Side-chain requirements of a nanobody interface with a reverse transcriptase-like protein

The target was a reverse transcriptase-like protein from an Actinomycetes bacterium: MTDESTEDRTELKKGLYLLKIDGGKKASAAGDRALGAYGFVLSDPTGKGMPDGQQGKLLEQPVGDPHSAEYEGLLAGLEFARQRDIQYIAVFSDSRTLVNQVNLLWKSSNHLTEYCSRASDAFAGFKGWQVSWIPRKWNDQADGEVRRAFQDAAGPAEVEHAD

The starting nanobody, numbered sequentially, was: QVQLVESGGGLVQPGRSLRLSCAASGYTDSGYYMAWYRQAPGKQRELVASITSNGFTIYADSVKGRFTISRDNGKNTVYLQMNSLKPEDTAVYYCNVALSDYWGQGTQVTVSS

Predicted starting complex, target first:
């Protein structure tokens, strides 16, 4: 009785999981590196949140722009999904830069070229993947994880987000 | 609310083709992807194909090369062209809209000799 449902969780792995991502950087003087954080929210094919699938984390090293933080969120979310043998994943980002770089161009600036390569490698672990742009107002859950990560580390401060 | 209506299922012989349609209405906040799933008796629902509003697609390995998902951007309609059908494709086929738990009632596809 107590564990009957856990034996068949592998059946959900054949569905399309939904991953929302976001990243941010503390406000700073132009061009300065500052504390960054990422957030992601992973939902199962029925739209229900995965256990432990809402995560926000401070980055160990300062970032120069919020795009780097959002790529860190992408990579972390994809790794989380891979550890759970998820096979099909749709990623949603409110950064047009990230979405375009991952989907079509792979012609990124030098500071994002390594991230694009790492993203390509991470996606190769899935049988199928998609990345789509969404408006920020539809990305509130992932943004909330970024804000929570910053709140846990320090008092209130303005946060720069990737666009 | 969101309503999804699947159609185009039927009984066909192996090797034949079917074309499924899914019309969505009441869906105003999203169109980021539409997907086909299927569920055989006693099995869990599984992804068949997914397509984003700008045409990026995913296919399950079991159908890649045989099935084609497409959409009519102007009509909130997604299609599944199923060629070279096999008995293991027998299932109820459902469509689903991104970022939601809305599902249609399904359309039965039966492939039998």

All structures and binding outcomes came from computational prediction, not measurement.

For the first candidate, T52N/F56H/A98Y, the predicted binding verdict was strongly favorable. The pose shifted, and in CDR2 Asn52 kept threonine's contact with the target's Gln130 while hydrogen bonding to Ser132 and the Val131 backbone. His56 still lay against the target's Asn103 and added a backbone hydrogen bond to Gln130. In CDR3, Tyr98 reached the target's Ile134 and Trp138, where alanine had made no stable contact. Polar pairing along the strand and added aromatic packing may both have helped. This candidate became the reference.

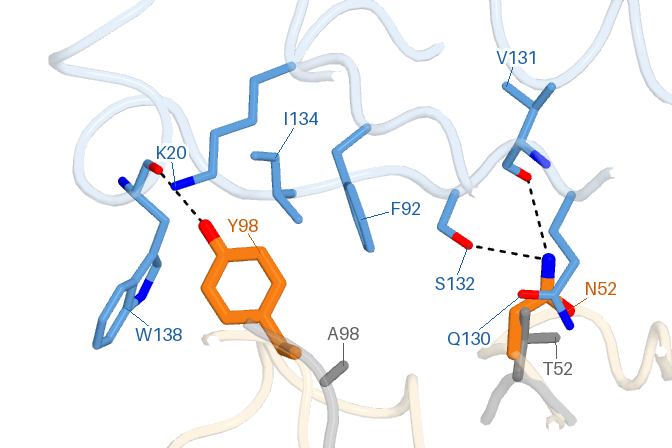
A98Y and T52N near the target's Gln130, Ser132, Ile134 and Trp138, with old side chains gray, new ones orange and target residues blue. Here and below, any dashes link polar atoms that lie close in one sampled model; the description keeps to bonds found in a majority of the models.

The I51H/S53I/Y98K variant was predicted to associate less readily than the reference. Positions 51 and 53 remained peripheral. Lys98 kept the target's Trp138 but lost Ile134, perhaps because a charged chain covered this nonpolar patch less well, and His56 traded the target's Asn103 for Trp129.

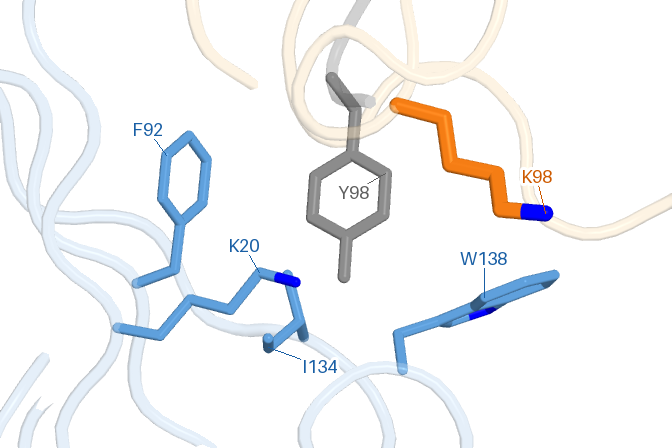
Y98K near the target's Ile134 and Trp138.

Relative to the reference, H56F/Y98A/L99V seemed in the model to strongly disfavor complex formation. Phe56 lost the target's Asn103, and Ala98 gave up the packing on Ile134 and Trp138. Val99 gained the target's Leu18, Lys20 and Phe92, apparently without compensating.

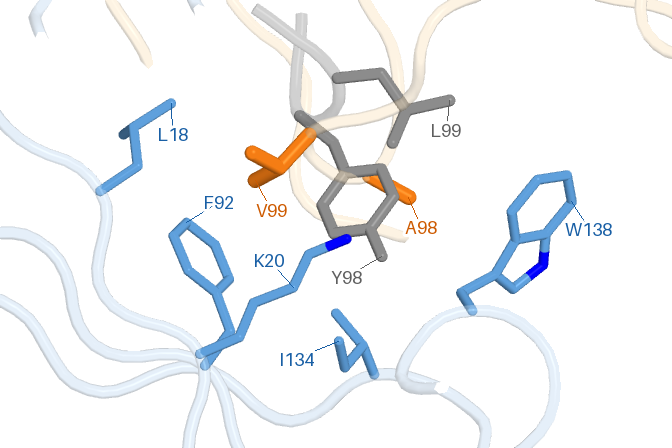
Y98A and L99V near the target's Leu18, Lys20, Phe92 and Trp138.

For N52I/N54G/Y98A/S100A, the computed verdict was strongly unfavorable. In a shifted pose, Ile52 still touched the target's Gln130, but its hydrocarbon side chain could not hydrogen bond to Val131 or Ser132. Positions 54, 98 and 100 made no lasting contact, and His56 again left the target's Asn103.

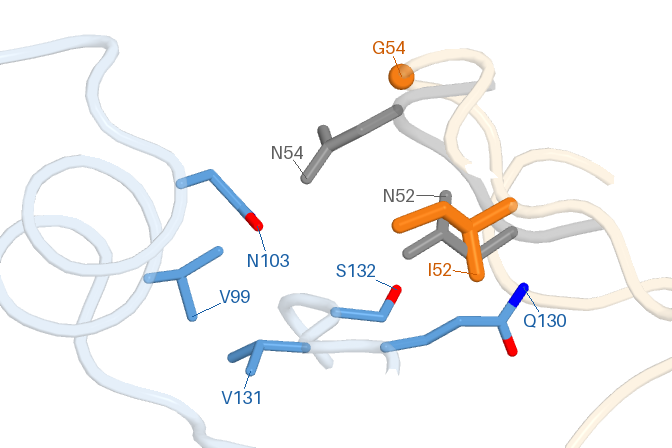
N52I and N54G near the target's Asn103, Gln130, Val131 and Ser132.

The D29H/G55F/T57Y/D101Q variant was predicted to associate more readily than the reference. Neither aspartate had engaged the target, whereas His29 in CDR1 packed against its Trp138 and Gln101 against its Thr46 and Gly47, surfaces that may suit uncharged side chains. Phe55 and Tyr57 added no appreciable contact. The pose shifted, and the framework's Tyr37, Glu46 and Leu47 gained contacts on the target's Lys14–Gly15 stretch. Tyr98 moved from the target's Ile134 and Trp138 to Leu16, Leu18 and Phe92, and hydrogen bonded to Gln130. This candidate became the reference, carrying the earlier mutations forward.

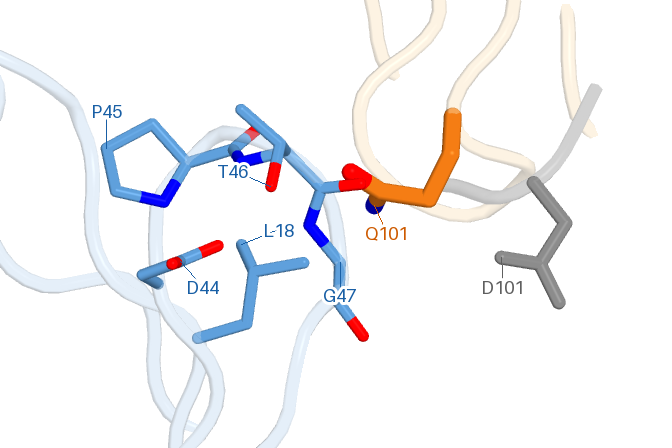
D101Q near the target's Pro45, Thr46 and Gly47.

Against this reference, I51N/H56Y/L99V was predicted to strongly disfavor complex formation. No reliable pose emerged, so the cause remained unclear. Ile51 had only grazed the target, but His56 had hydrogen bonded to its Asn103, and Leu99 had rested on its Phe92 and Trp138.

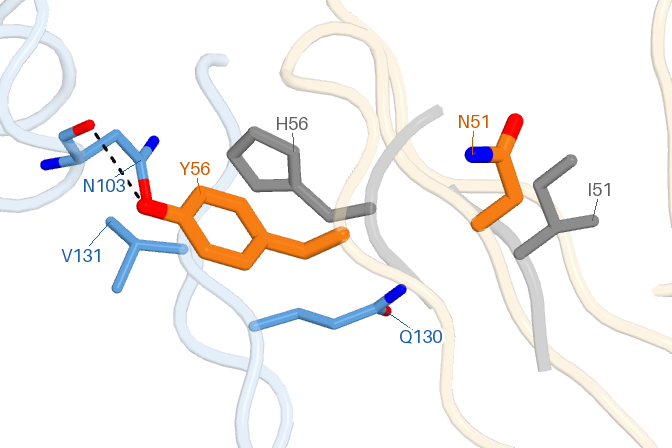
H56Y and I51N near the target's Asn103 and Gln130.

Looking at N52I/N54G/Y98A/Q101D, the modelled verdict was strongly unfavorable. The pose changed, and Ile52 lay against the target's Leu16, without asparagine's hydrogen bond to Ser132. Ala98 kept the target's Phe92 and gained a backbone bond to Lys20, but lost Leu16, Leu18 and Gln130. Asp101 left the target's Thr46 and Gly47, and Gly54 made no stable contact.

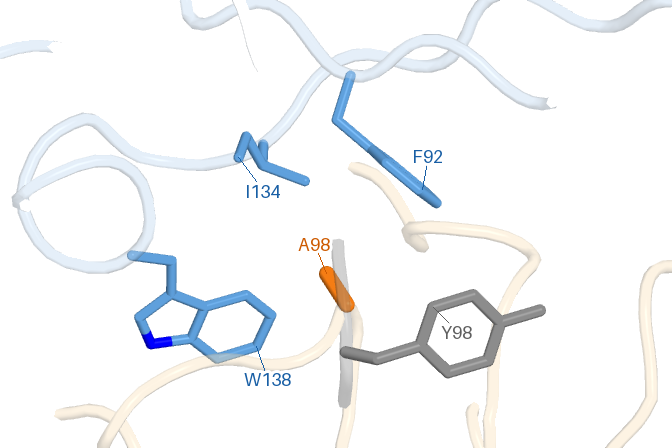
Y98A near the target's Phe92, Ile134 and Trp138, with the old binder laid onto the new pose.

The H29Y/N52T/I58L variant was expected to associate far less readily than the reference, and could not be placed with confidence. Ile58 had fitted against the target's Tyr88, Gly128, Trp129 and Gln130, where leucine's different branching might matter. However, the residues contacting the target's Trp138 and Ser132 had changed too.

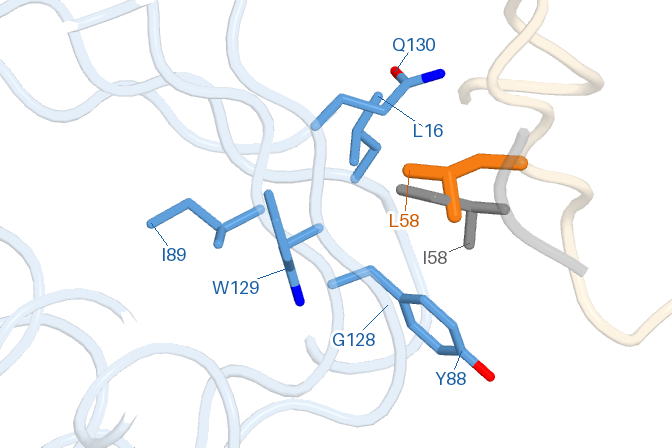
I58L near the target's Tyr88, Gly128, Trp129 and Gln130.

Relative to the reference, H56F/Y57A/Y98F/Q101D appeared in the prediction to strongly disfavor complex formation. Phe56 still touched the target's Asn103 but could not hydrogen bond to it. Phe98, lacking the hydroxyl, lost the bond to the target's Gln130 and kept only Phe92. Asp101 merely grazed the target's Thr46, and position 57 stayed marginal. Ring shape alone was apparently insufficient at one or both aromatic positions, although the returning aspartate could also have been responsible.

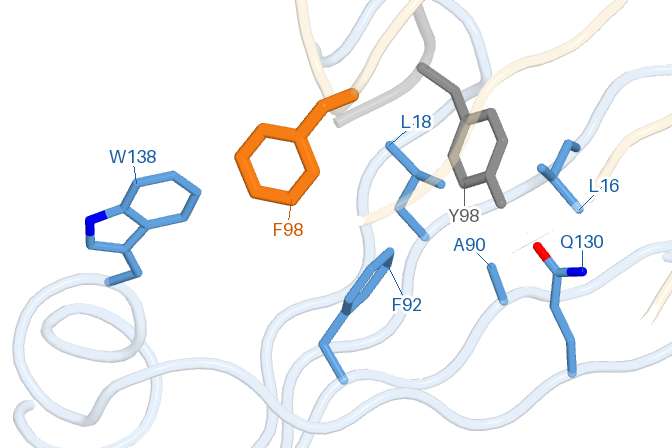
Y98F near the target's Leu16, Leu18, Phe92 and Gln130.

For I51Y/N52L/Y59N/L99W, the predicted verdict was strongly unfavorable. Without a dependable pose, the explanation was conjectural: leucine could not reproduce Asn52's hydrogen bond to the target's Ser132, and Trp99 may have been too bulky beside the target's Phe92 and Trp138.

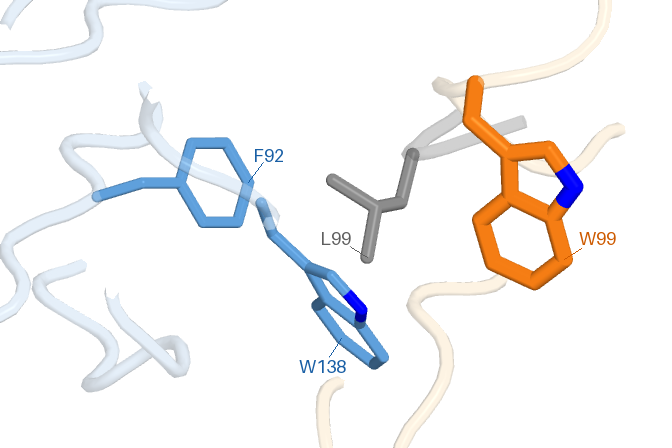
L99W near the target's Phe92 and Trp138, with the variant laid onto the earlier design's pose.

The I51Y/Y57N/I58Q variant was computed to associate far less readily than the reference, and its placement was also uncertain. Of the replaced residues, only Ile58 had packed firmly on the target, suggesting that polar glutamine suited the surface around the target's Tyr88 and Trp129 poorly. Tyr51 might also have disturbed the binder's own fold.

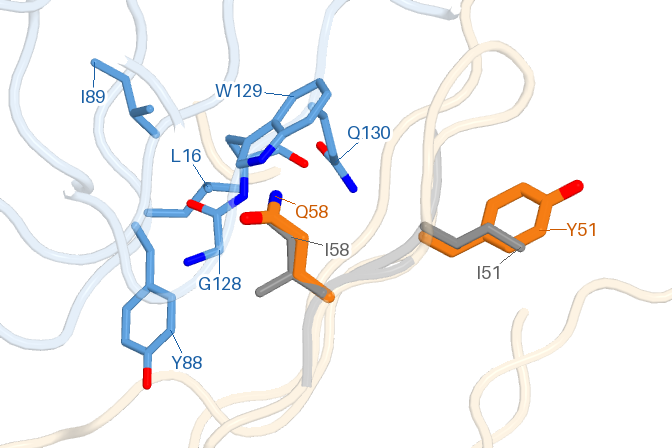
I58Q and I51Y near the target's Tyr88, Trp129 and Gln130, with the variant laid onto the earlier design's pose.

Compared with the reference, S50D/I51P/S53P/Y98R was predicted to strongly disfavor complex formation. No trustworthy complex was obtained. Ser50 and Tyr98, both hydrogen bonded to the target's Gln130, had been replaced by charged residues, and the prolines may have distorted CDR2.

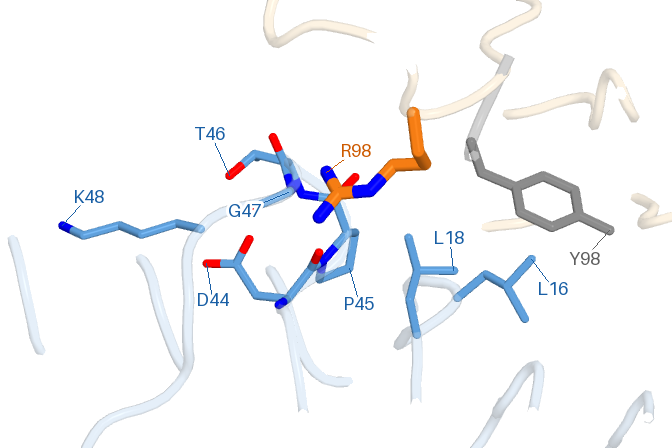
Y98R near the target's Leu16, Leu18 and Asp44, with the variant laid onto the earlier design's pose.

Looking at N54F/I58Y/Y98N, the computed verdict was unfavorable. Phe54 packed on the target's Val99, Asn103 and Leu104, where asparagine had made only glancing contact. In the shifted pose, however, the larger Tyr58 left isoleucine's site for the target's Gly15 and Leu16, bonding to the Leu16 backbone while Tyr37 lost its bond there. Asn98 moved to the target's Pro135. The new contacts apparently did not repay those displaced.

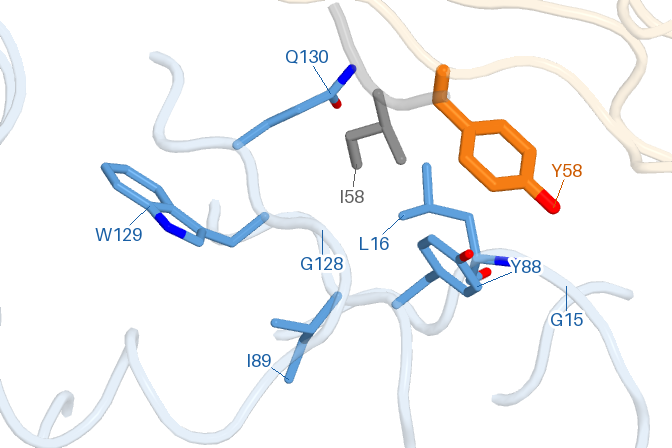
I58Y near the target's Gly15, Leu16, Tyr88 and Trp129.

The Y33I/S53N/Y98S/L99I variant was predicted to associate about as readily as the reference, which was retained. Ser98 kept only the target's Leu18, but Ile33 covered Leu16 as well as Phe92, and Ile99 contacted Lys20, Phe92 and Ile134 while releasing Trp138. Asn53 stayed peripheral, and the binder's Glu46 formed a salt bridge with the target's Lys14. Tyr98 was thus dispensable here, possibly because neighboring side chains took over its nonpolar packing.

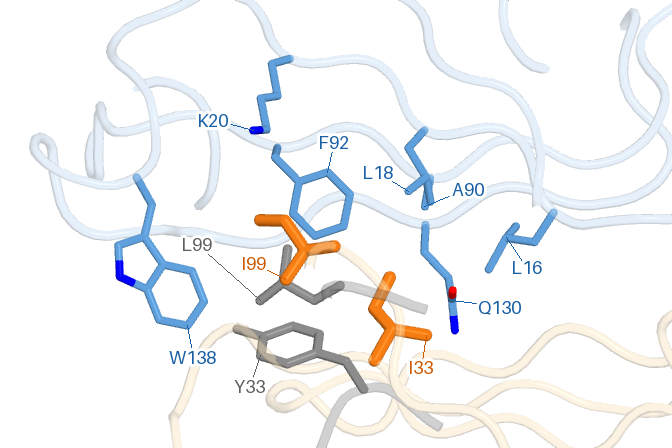
Y33I and L99I near the target's Leu16, Lys20 and Phe92.

Relative to the reference, H29D/I58V/Y98A/Q101D seemed in the model to strongly disfavor complex formation. The pose shifted, and the shorter Val58 touched the target's Leu16 and Gln130 but lost Tyr88, Gly128 and Trp129. Asp29 moved to the target's Trp133 and Ala98 to Trp138, while Asp101 disengaged. The framework's Tyr37 and Glu46 also lost their hold on the target's Lys14–Leu16 stretch.

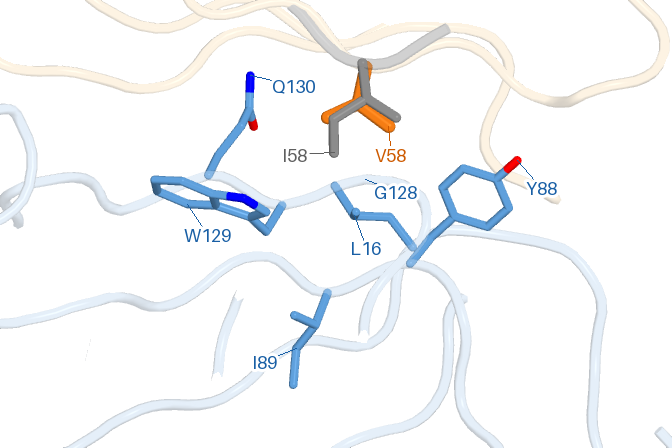
I58V near the target's Leu16, Tyr88, Trp129 and Gln130.

For H56F/Y98A/Q101D, the predicted verdict was strongly unfavorable. Phe56 lacked histidine's hydrogen bond to the target's Asn103, Ala98 only brushed Phe92, and Asp101 scarcely reached Thr46 and Gly47. New contacts from Tyr33 to the target's Leu16 and from Leu99 to Ile134 were apparently insufficient.

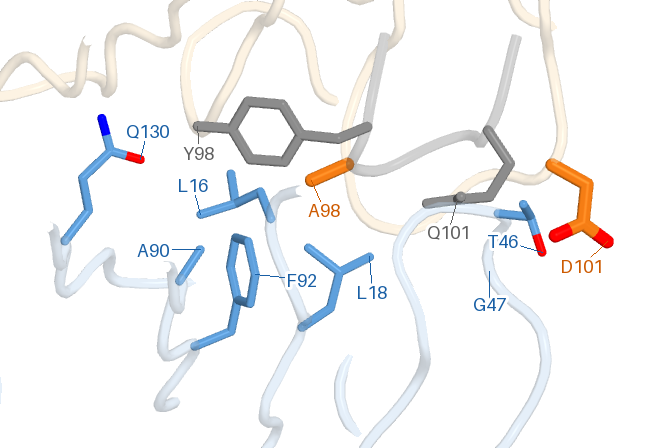
Y98A and Q101D near the target's Leu16, Leu18, Thr46, Gly47 and Phe92.

The best design overall was therefore the fifth candidate, which carried D29H/T52N/G55F/F56H/T57Y/A98Y/D101Q and was predicted to bind far better than the starting nanobody, with a confidently modelled interface.

Its sequence was: QVQLVESGGGLVQPGRSLRLSCAASGYTHSGYYMAWYRQAPGKQRELVASINSNFHYIYADSVKGRFTISRDNGKNTVYLQMNSLKPEDTAVYYCNVYLSQYWGQGTQVTVSS

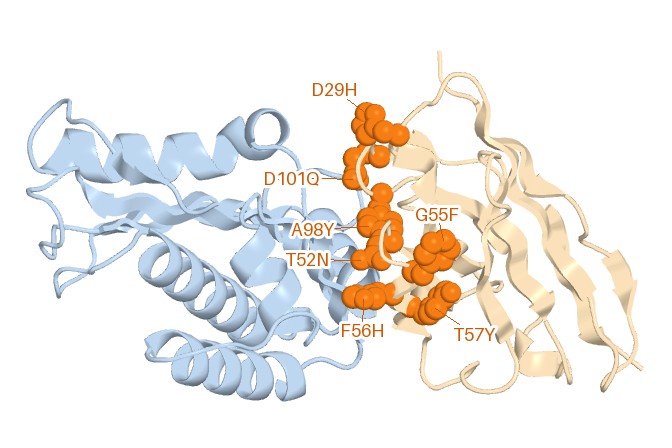
The whole final complex, with the target pale blue, the binder pale orange and side chains differing from the start as orange spheres.

Because mutations always came in groups, the preferences of individual positions remained inferences. The predictions favored hydrogen-bonding residues in CDR2: Ser50 facing the target's Gln130, Asn52 facing Ser132 and His56 facing Asn103. Beside them, they favored isoleucine at 58 against the target's Tyr88 and Gly128–Gln130. They also favored nonpolar cover of the target's Leu16, Leu18 and Phe92 from positions 33, 98 and 99, whether by tyrosines and leucine or by isoleucines flanking Ser98. At the edges, His29 met the target's Trp138 and neutral Gln101 met Thr46 and Gly47, while the framework's Tyr37, Glu46 and Leu47 held the target's Lys14–Leu16 and Asp61 formed a salt bridge with its Lys127.

The predictions argued against replacing Asn52 with an aliphatic residue or threonine, exchanging His56 for phenylalanine or tyrosine, altering Ile58, placing alanine or a positive charge at 98, or restoring aspartate at 101. Overall, they favored a binder that paired polar groups with the target's Gln130–Ser132 strand and Asn103 while keeping the adjacent hydrophobic surface covered.